Swapping side chains in a nanobody against a Bdellovibrionales nucleotidyltransferase domain-containing protein

The target, a nucleotidyltransferase domain-containing protein from Bdellovibrionales: MSEIRNILASVLDTKKRKSVSVFGSRATGKHRQYSDLDLWIESDPELTSRELQDLRERLEESDLPITVDVVTPATCLDAYRENILKTKMAWF

The starting nanobody, numbered sequentially along the chain: QVQLVESGGGLVQAGGSLRLSCAASGRTSSTYPMGWFRQAPGKEREFVAAIYPIIELTYYADSVKGRFTISRDNAKNTVYLQMNSLKPEDTAVYYCAAEERFTGPPFLPEEVDYWGQGTQVTVSS

Modelled complex:
Amino acid sequence: MSEIRNILASVLDTKKRKSVSVFGSRATGKHRQYSDLDLWIESDPELTSRELQDLRERLEESDLPITVDVVTPATCLDAYRENILKTKMAWF
Amino acid sequence: QVQLVESGGGLVQAGGSLRLSCAASGRTSSTYPMGWFRQAPGKEREFVAAIYPIIELTYYADSVKGRFTISRDNAKNTVYLQMNSLKPEDTAVYYCAAEERFTGPPFLPEEVDYWGQGTQVTVSS
């Protein structure tokens, strides 16, 4: 199991229905802040601001050899939404 | 600097199987997305399969789904393409490819940072 999956499982409410997808720099352009991996997380009910903050802190504090960014439908910049939806790849 | 060396190509009858290998050397990283492209005579190079090691994700062109399997051996720093149920349409030079960052699907040839030299696969009817 990847460490990222374990972090997601440890922070997010197991009773919510979630889908996790990955997307890449093509969706957001080459000039934005770089991350090695971008996650698109949908949740029903939606993640709270606290859950999202806790997730980002856990990812940042981890020993991962890469940088991970998390985007949700509620926090996504409108300019990127369509391209993310077109290019994302389901992970789990 | 990364070098990619393909092997395992050859001649096989339709319905047969081949396993391609791509050994990576030099300044290699398990975080590199890797994949396979192929180019038939007179055609443009096309995507076949990709593997994203960190998230353990594999992705395939529609034309090869269910027949081809991409995998990675981390100990050998080698990516494999298992090709089953081969068809004459699979005849091509197969190229190993690597990116230094995740650009997202599709795994486009213009986004590839490192190419192998290619290995010929020929499927006779």

All structures and outcomes here were computed, with each swap judged by how a model rated the predicted interface rather than by experiment.

The first variant was Y59->W in the nanobody's CDR2, where the tyrosine lay against M89 on a target strand. The model found it more likely to bind, and it became the reference. W59 kept the methionine contact, perhaps covering it better with its larger ring. Nearby, the binder's Y52 gained a hydrogen bond to the target's D36 backbone and a contact with L37, while binder I54 reached D36.

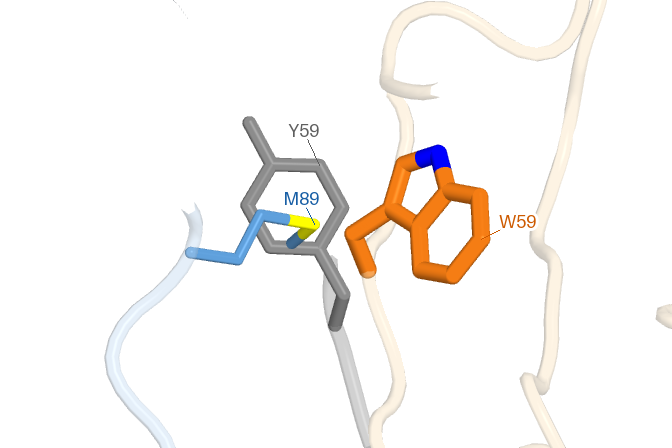
Y59->W beside target M89, with the old side chain in gray, the new one in orange and the target in blue. Each close-up shows one of several predicted models, with close polar atoms joined by dashes; the text counts only contacts that most of the models share.

Next came I55->L/W59->S/T103->Y. In CDR2, I55 had rested on the target's V22, L37 and W91, and W59 on M89, while T103 in CDR3 hydrogen-bonded to target R26. Binding became less likely by the model, which could not place the nanobody reliably. Losing the ring over M89 is a plausible cause, but the three swaps could not be separated.

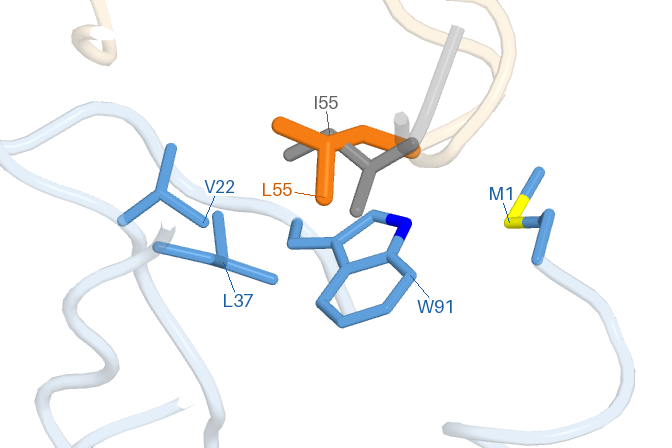
I55->L with target M1, V22, L37 and W91.

L57->F/T103->N/L108->F changed a CDR2 leucine touching target M89 and two CDR3 residues touching target R26. The predicted chance of binding hardly moved, and the reference stayed. In a shifted pose, F57 spread across the target's V22, M89 and W91, and F108 remained on R26, but N103 lost the threonine's hydrogen bonds. Gains and losses may have cancelled.

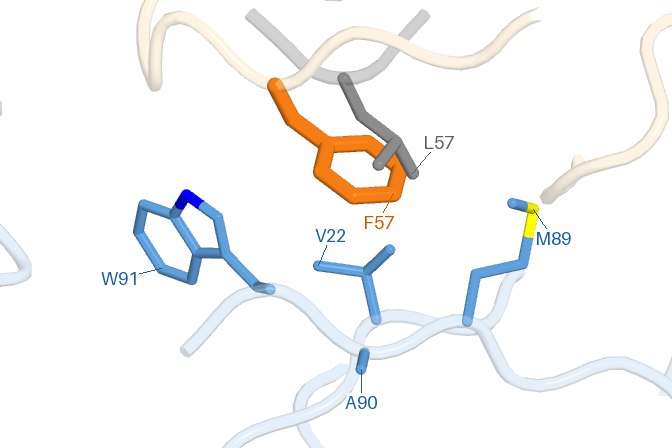
L57->F with target V22, M89, A90 and W91.

In T31->Y/I55->L/G104->S, the CDR1 threonine had touched target I66, I55 had occupied the patch around target L37, and the glycine's backbone had bonded to target R26. This variant was less likely to bind, according to the model. The pose moved, Y31 met target P65, and L55 kept the isoleucine's partners. S104 lost the bond to R26 and binder Y52 let go of target D36 and L37, so the cost may have lain outside position 55.

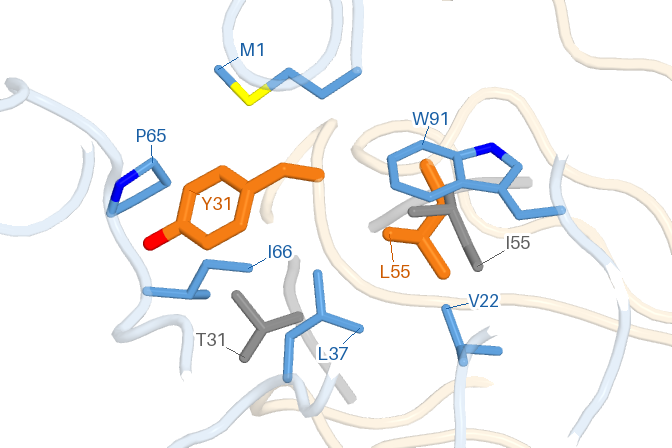
I55->L and T31->Y with target V22, L37, P65, I66 and W91.

F102->M replaced a CDR3 ring that lay along the target's V22, F23 and G24, its backbone bonded to that of S25. The model rated binding about as likely as before, and the swap was not kept. M102 preserved the backbone bond and touched target V22 and M89, suggesting that a flexible hydrophobic chain could stand in for the ring.

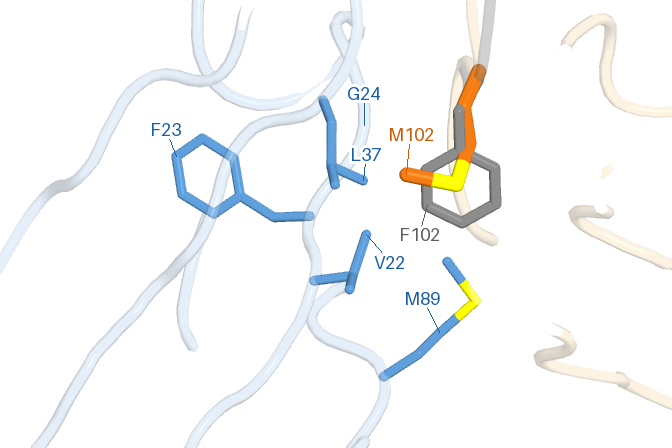
F102->M with target V22, F23, G24, L37 and M89.

I54->V shortened a CDR2 side chain touching the target's D36, L37 and I66. It made no real difference to predicted binding, so isoleucine stayed. Valine held only I66, which implied that the other two contacts contributed little.

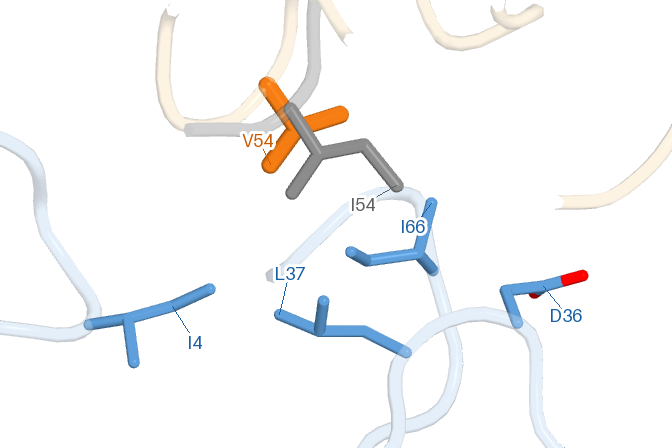
I54->V with target I4, D36, L37 and I66.

Y52->K removed the CDR2 tyrosine that bonded to the target's D36 backbone and leaned on L37. By the model, the nanobody was now far less likely to bind, and no dependable pose emerged. Although target D36 was close, lysine probably brought its charge too near the hydrophobic V22 and L37, where shedding water would be costly.

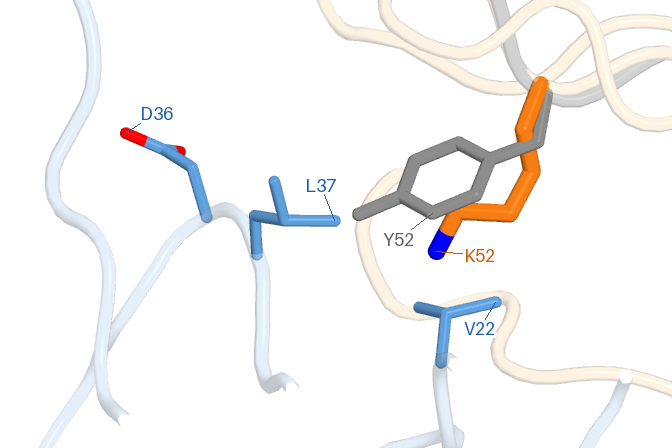
Y52->K, laid onto the earlier design's pose, with target V22, D36 and L37.

T28->I/Y52->I/P106->E changed that tyrosine again, along with a CDR1 threonine that had no steady partner and a CDR3 proline whose backbone bonded to target R26. The combination was more likely to bind in the model and became the reference. E106 formed a salt bridge with R26, I28 stayed off the target, and I52 only grazed target V22. Binder L57 extended to target V22 and W91, while G104 lost its bond to R26. The charge pair may have helped, though no swap was tested alone. Evidently the tyrosine's hydrogen bond was dispensable in this setting.

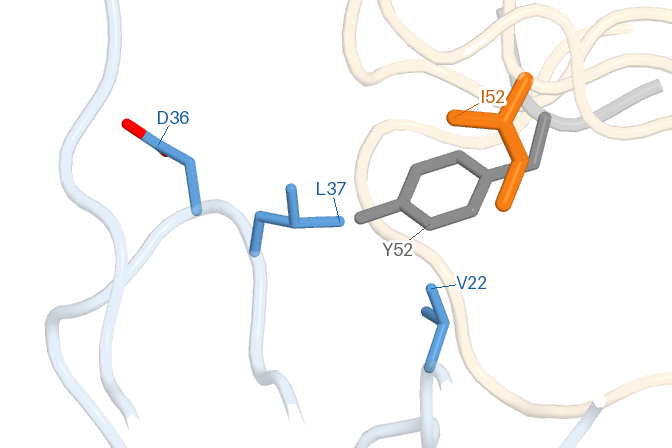
Y52->I with target V22, D36 and L37.

E111->D shortened a CDR3 acid that only brushed target R26. The modelled likelihood of binding was essentially unchanged, and glutamate was retained. D111 made a salt bridge with R26, but binder L57 slipped off target V22 and W91. A second acid may have had little to offer an arginine already paired.

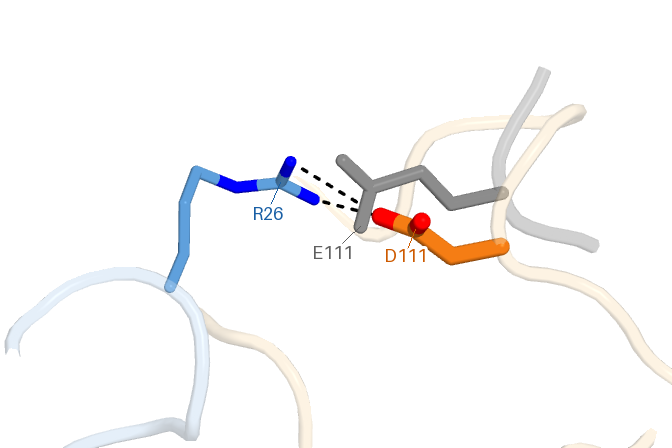
E111->D with target R26.

L57->R put a charge where the binder's leucine lay across target V22, M89 and W91. The model judged this less likely to bind. Arginine gave up all three contacts and merely skimmed target A90, and binder I55 lost L37 and its backbone bond to W91. This hydrophobic strand surface probably offered the charge nothing in return.

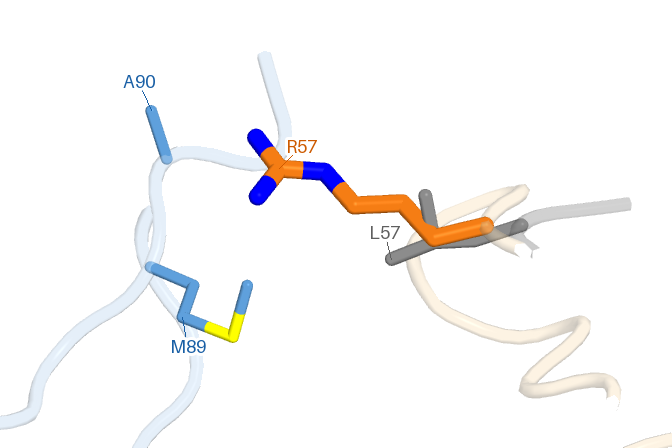
L57->R with target M89 and A90, the old binder laid onto the new pose.

S29->G trimmed a CDR1 serine at the fringe of target I66. Binding was predicted to be neither more nor less likely, and the reference stood. Glycine made no steady contact, while binder T31 and I54 picked up target P65. The serine apparently mattered little.

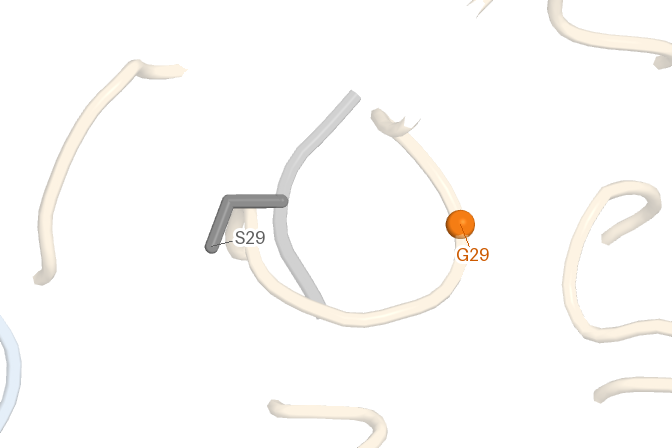
S29->G, with the old binder laid onto the new pose and no target residue near enough to draw.

L57->N/G104->T/L108->D replaced the leucine on target V22, M89 and W91, a glycine lightly touching G24 and R26, and the leucine against R26. The variant was much less likely to bind by the model, and its placement was uncertain. A polar residue at 57 would fit the trouble seen with arginine, but restricting the glycine's backbone or losing L108 could also have contributed.

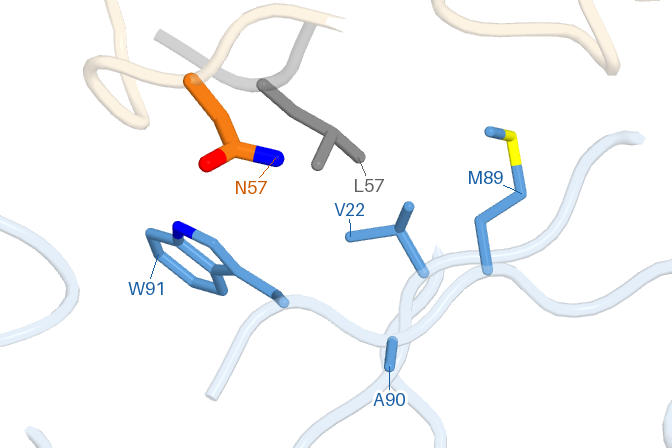
L57->N with target V22, M89, A90 and W91.

E99->L changed a CDR3 residue with no steady target contact. The model made this variant more likely to bind, and it took over as the reference. L99 did not engage the target either. Elsewhere, binder T31 and I54 reached target P65 and T103 added a backbone bond to target S25, while E106 lost its salt bridge and L57 left target V22. These contacts do not readily explain the gain, which may have come from a change in how CDR3 was supported.

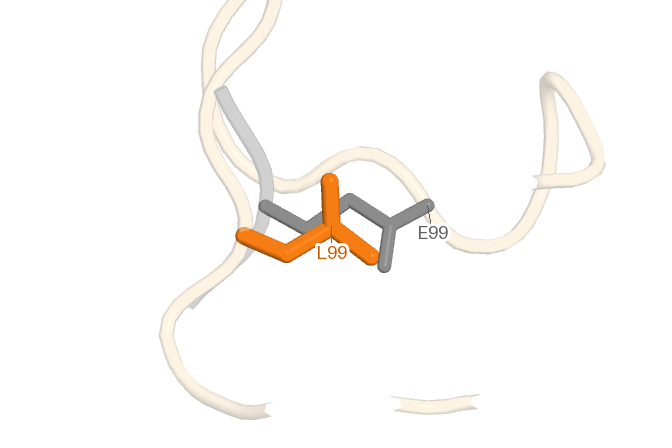
E99->L, with no target residue near enough to draw.

T103->D altered the threonine whose backbone now paired with the backbones of target S25 and R26. Binding became far less likely, by the model. D103 made a salt bridge with R26 but lost both backbone bonds, and binder E106 lost its own bond to R26. The charge pair seemed a poor trade for that backbone fit. Since the earlier variant with N103 lost backbone pairing without an overall penalty, the added charge may also have mattered.

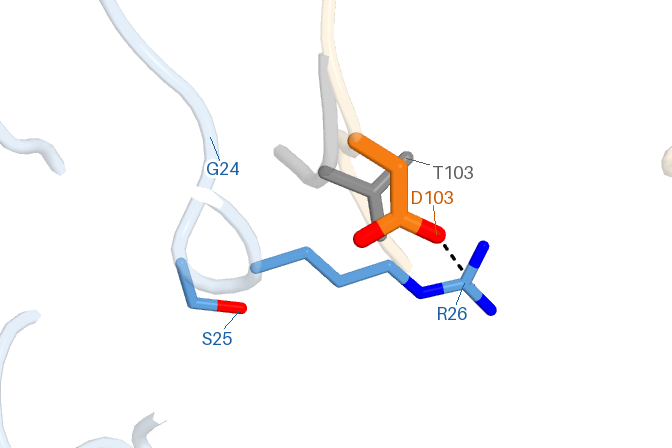
T103->D with target G24, S25 and R26.

In I55->Y/E56->D/P105->H, the isoleucine had touched target L37 and W91 and bonded to W91 through its backbone, E56 had no steady partner, and the CDR3 proline had rested on target T87 and M89. The model considered this far less likely to bind and settled on no clear pose. Either bulky replacement could have crowded its site, but neither was isolated.

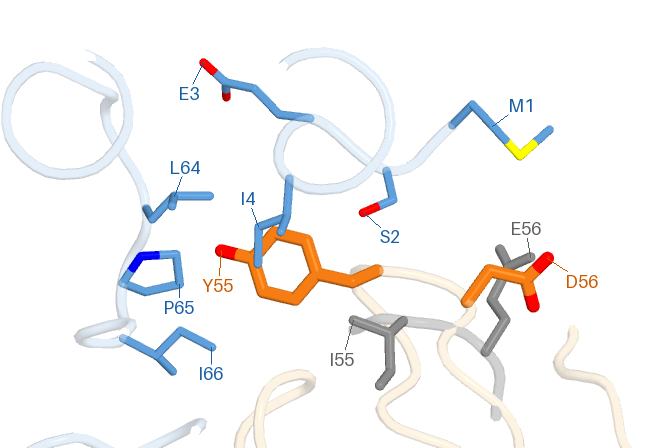
I55->Y and E56->D with target residues including S2, I4, P65 and I66.

W59->M/R101->T/L108->Y changed the binder's partners for target M89, Y34 and R26, respectively. The predicted likelihood of binding fell sharply. M59 and Y108 kept their partners, whereas T101 lost Y34 and only brushed target S25. Losing the long arginine against that ring, or the broad tryptophan over M89, could have been responsible.

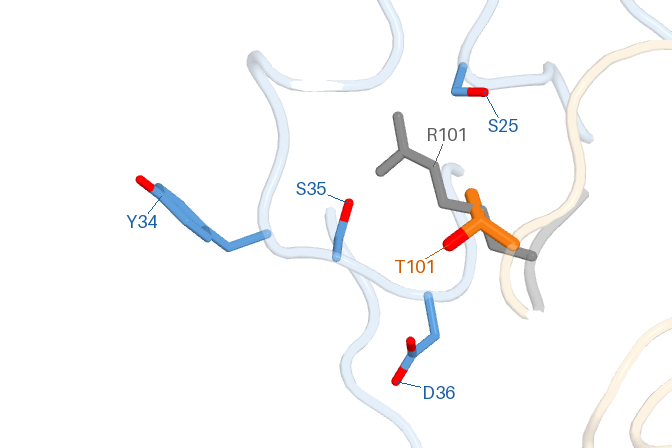
R101->T with target S25, Y34, S35 and D36.

The best design overall carried T28->I/Y52->I/Y59->W/E99->L/P106->E. By the model it was far more likely to bind than the start, though its interface was predicted with only moderate confidence.

Its sequence was: QVQLVESGGGLVQAGGSLRLSCAASGRISSTYPMGWFRQAPGKEREFVAAIIPIIELTWYADSVKGRFTISRDNAKNTVYLQMNSLKPEDTAVYYCAALERFTGPEFLPEEVDYWGQGTQVTVSS

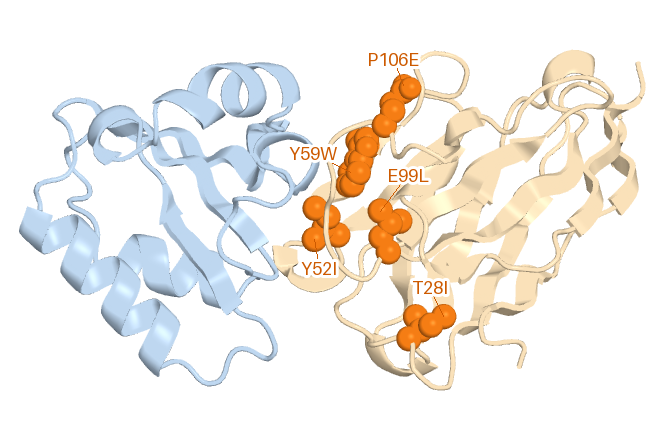
The whole final complex, with the target in pale blue, the binder in pale orange and the side chains that differ from the start as orange spheres.

The predictions favored hydrophobic cover for the target's strand residues V22, L37, M89 and W91. On the binder, that meant isoleucine at 55, leucine or possibly phenylalanine at 57, tryptophan at 59, and phenylalanine or methionine at 102, with P105 also on M89. At the edges, binder T31 and an isoleucine or valine at 54 met the loop around target I66, and R101 lay against target Y34. Around target S25 and R26, the favored arrangement had backbone hydrogen bonds from binder F102, T103 and E106, with L108 alongside and E111 supplying the salt bridge. Leucine was preferred to glutamate at binder 99 despite having no steady contact. The predictions argued against positive charge at binder 52 or 57, and against an aspartate at 103 that gained a salt bridge at the expense of backbone pairing.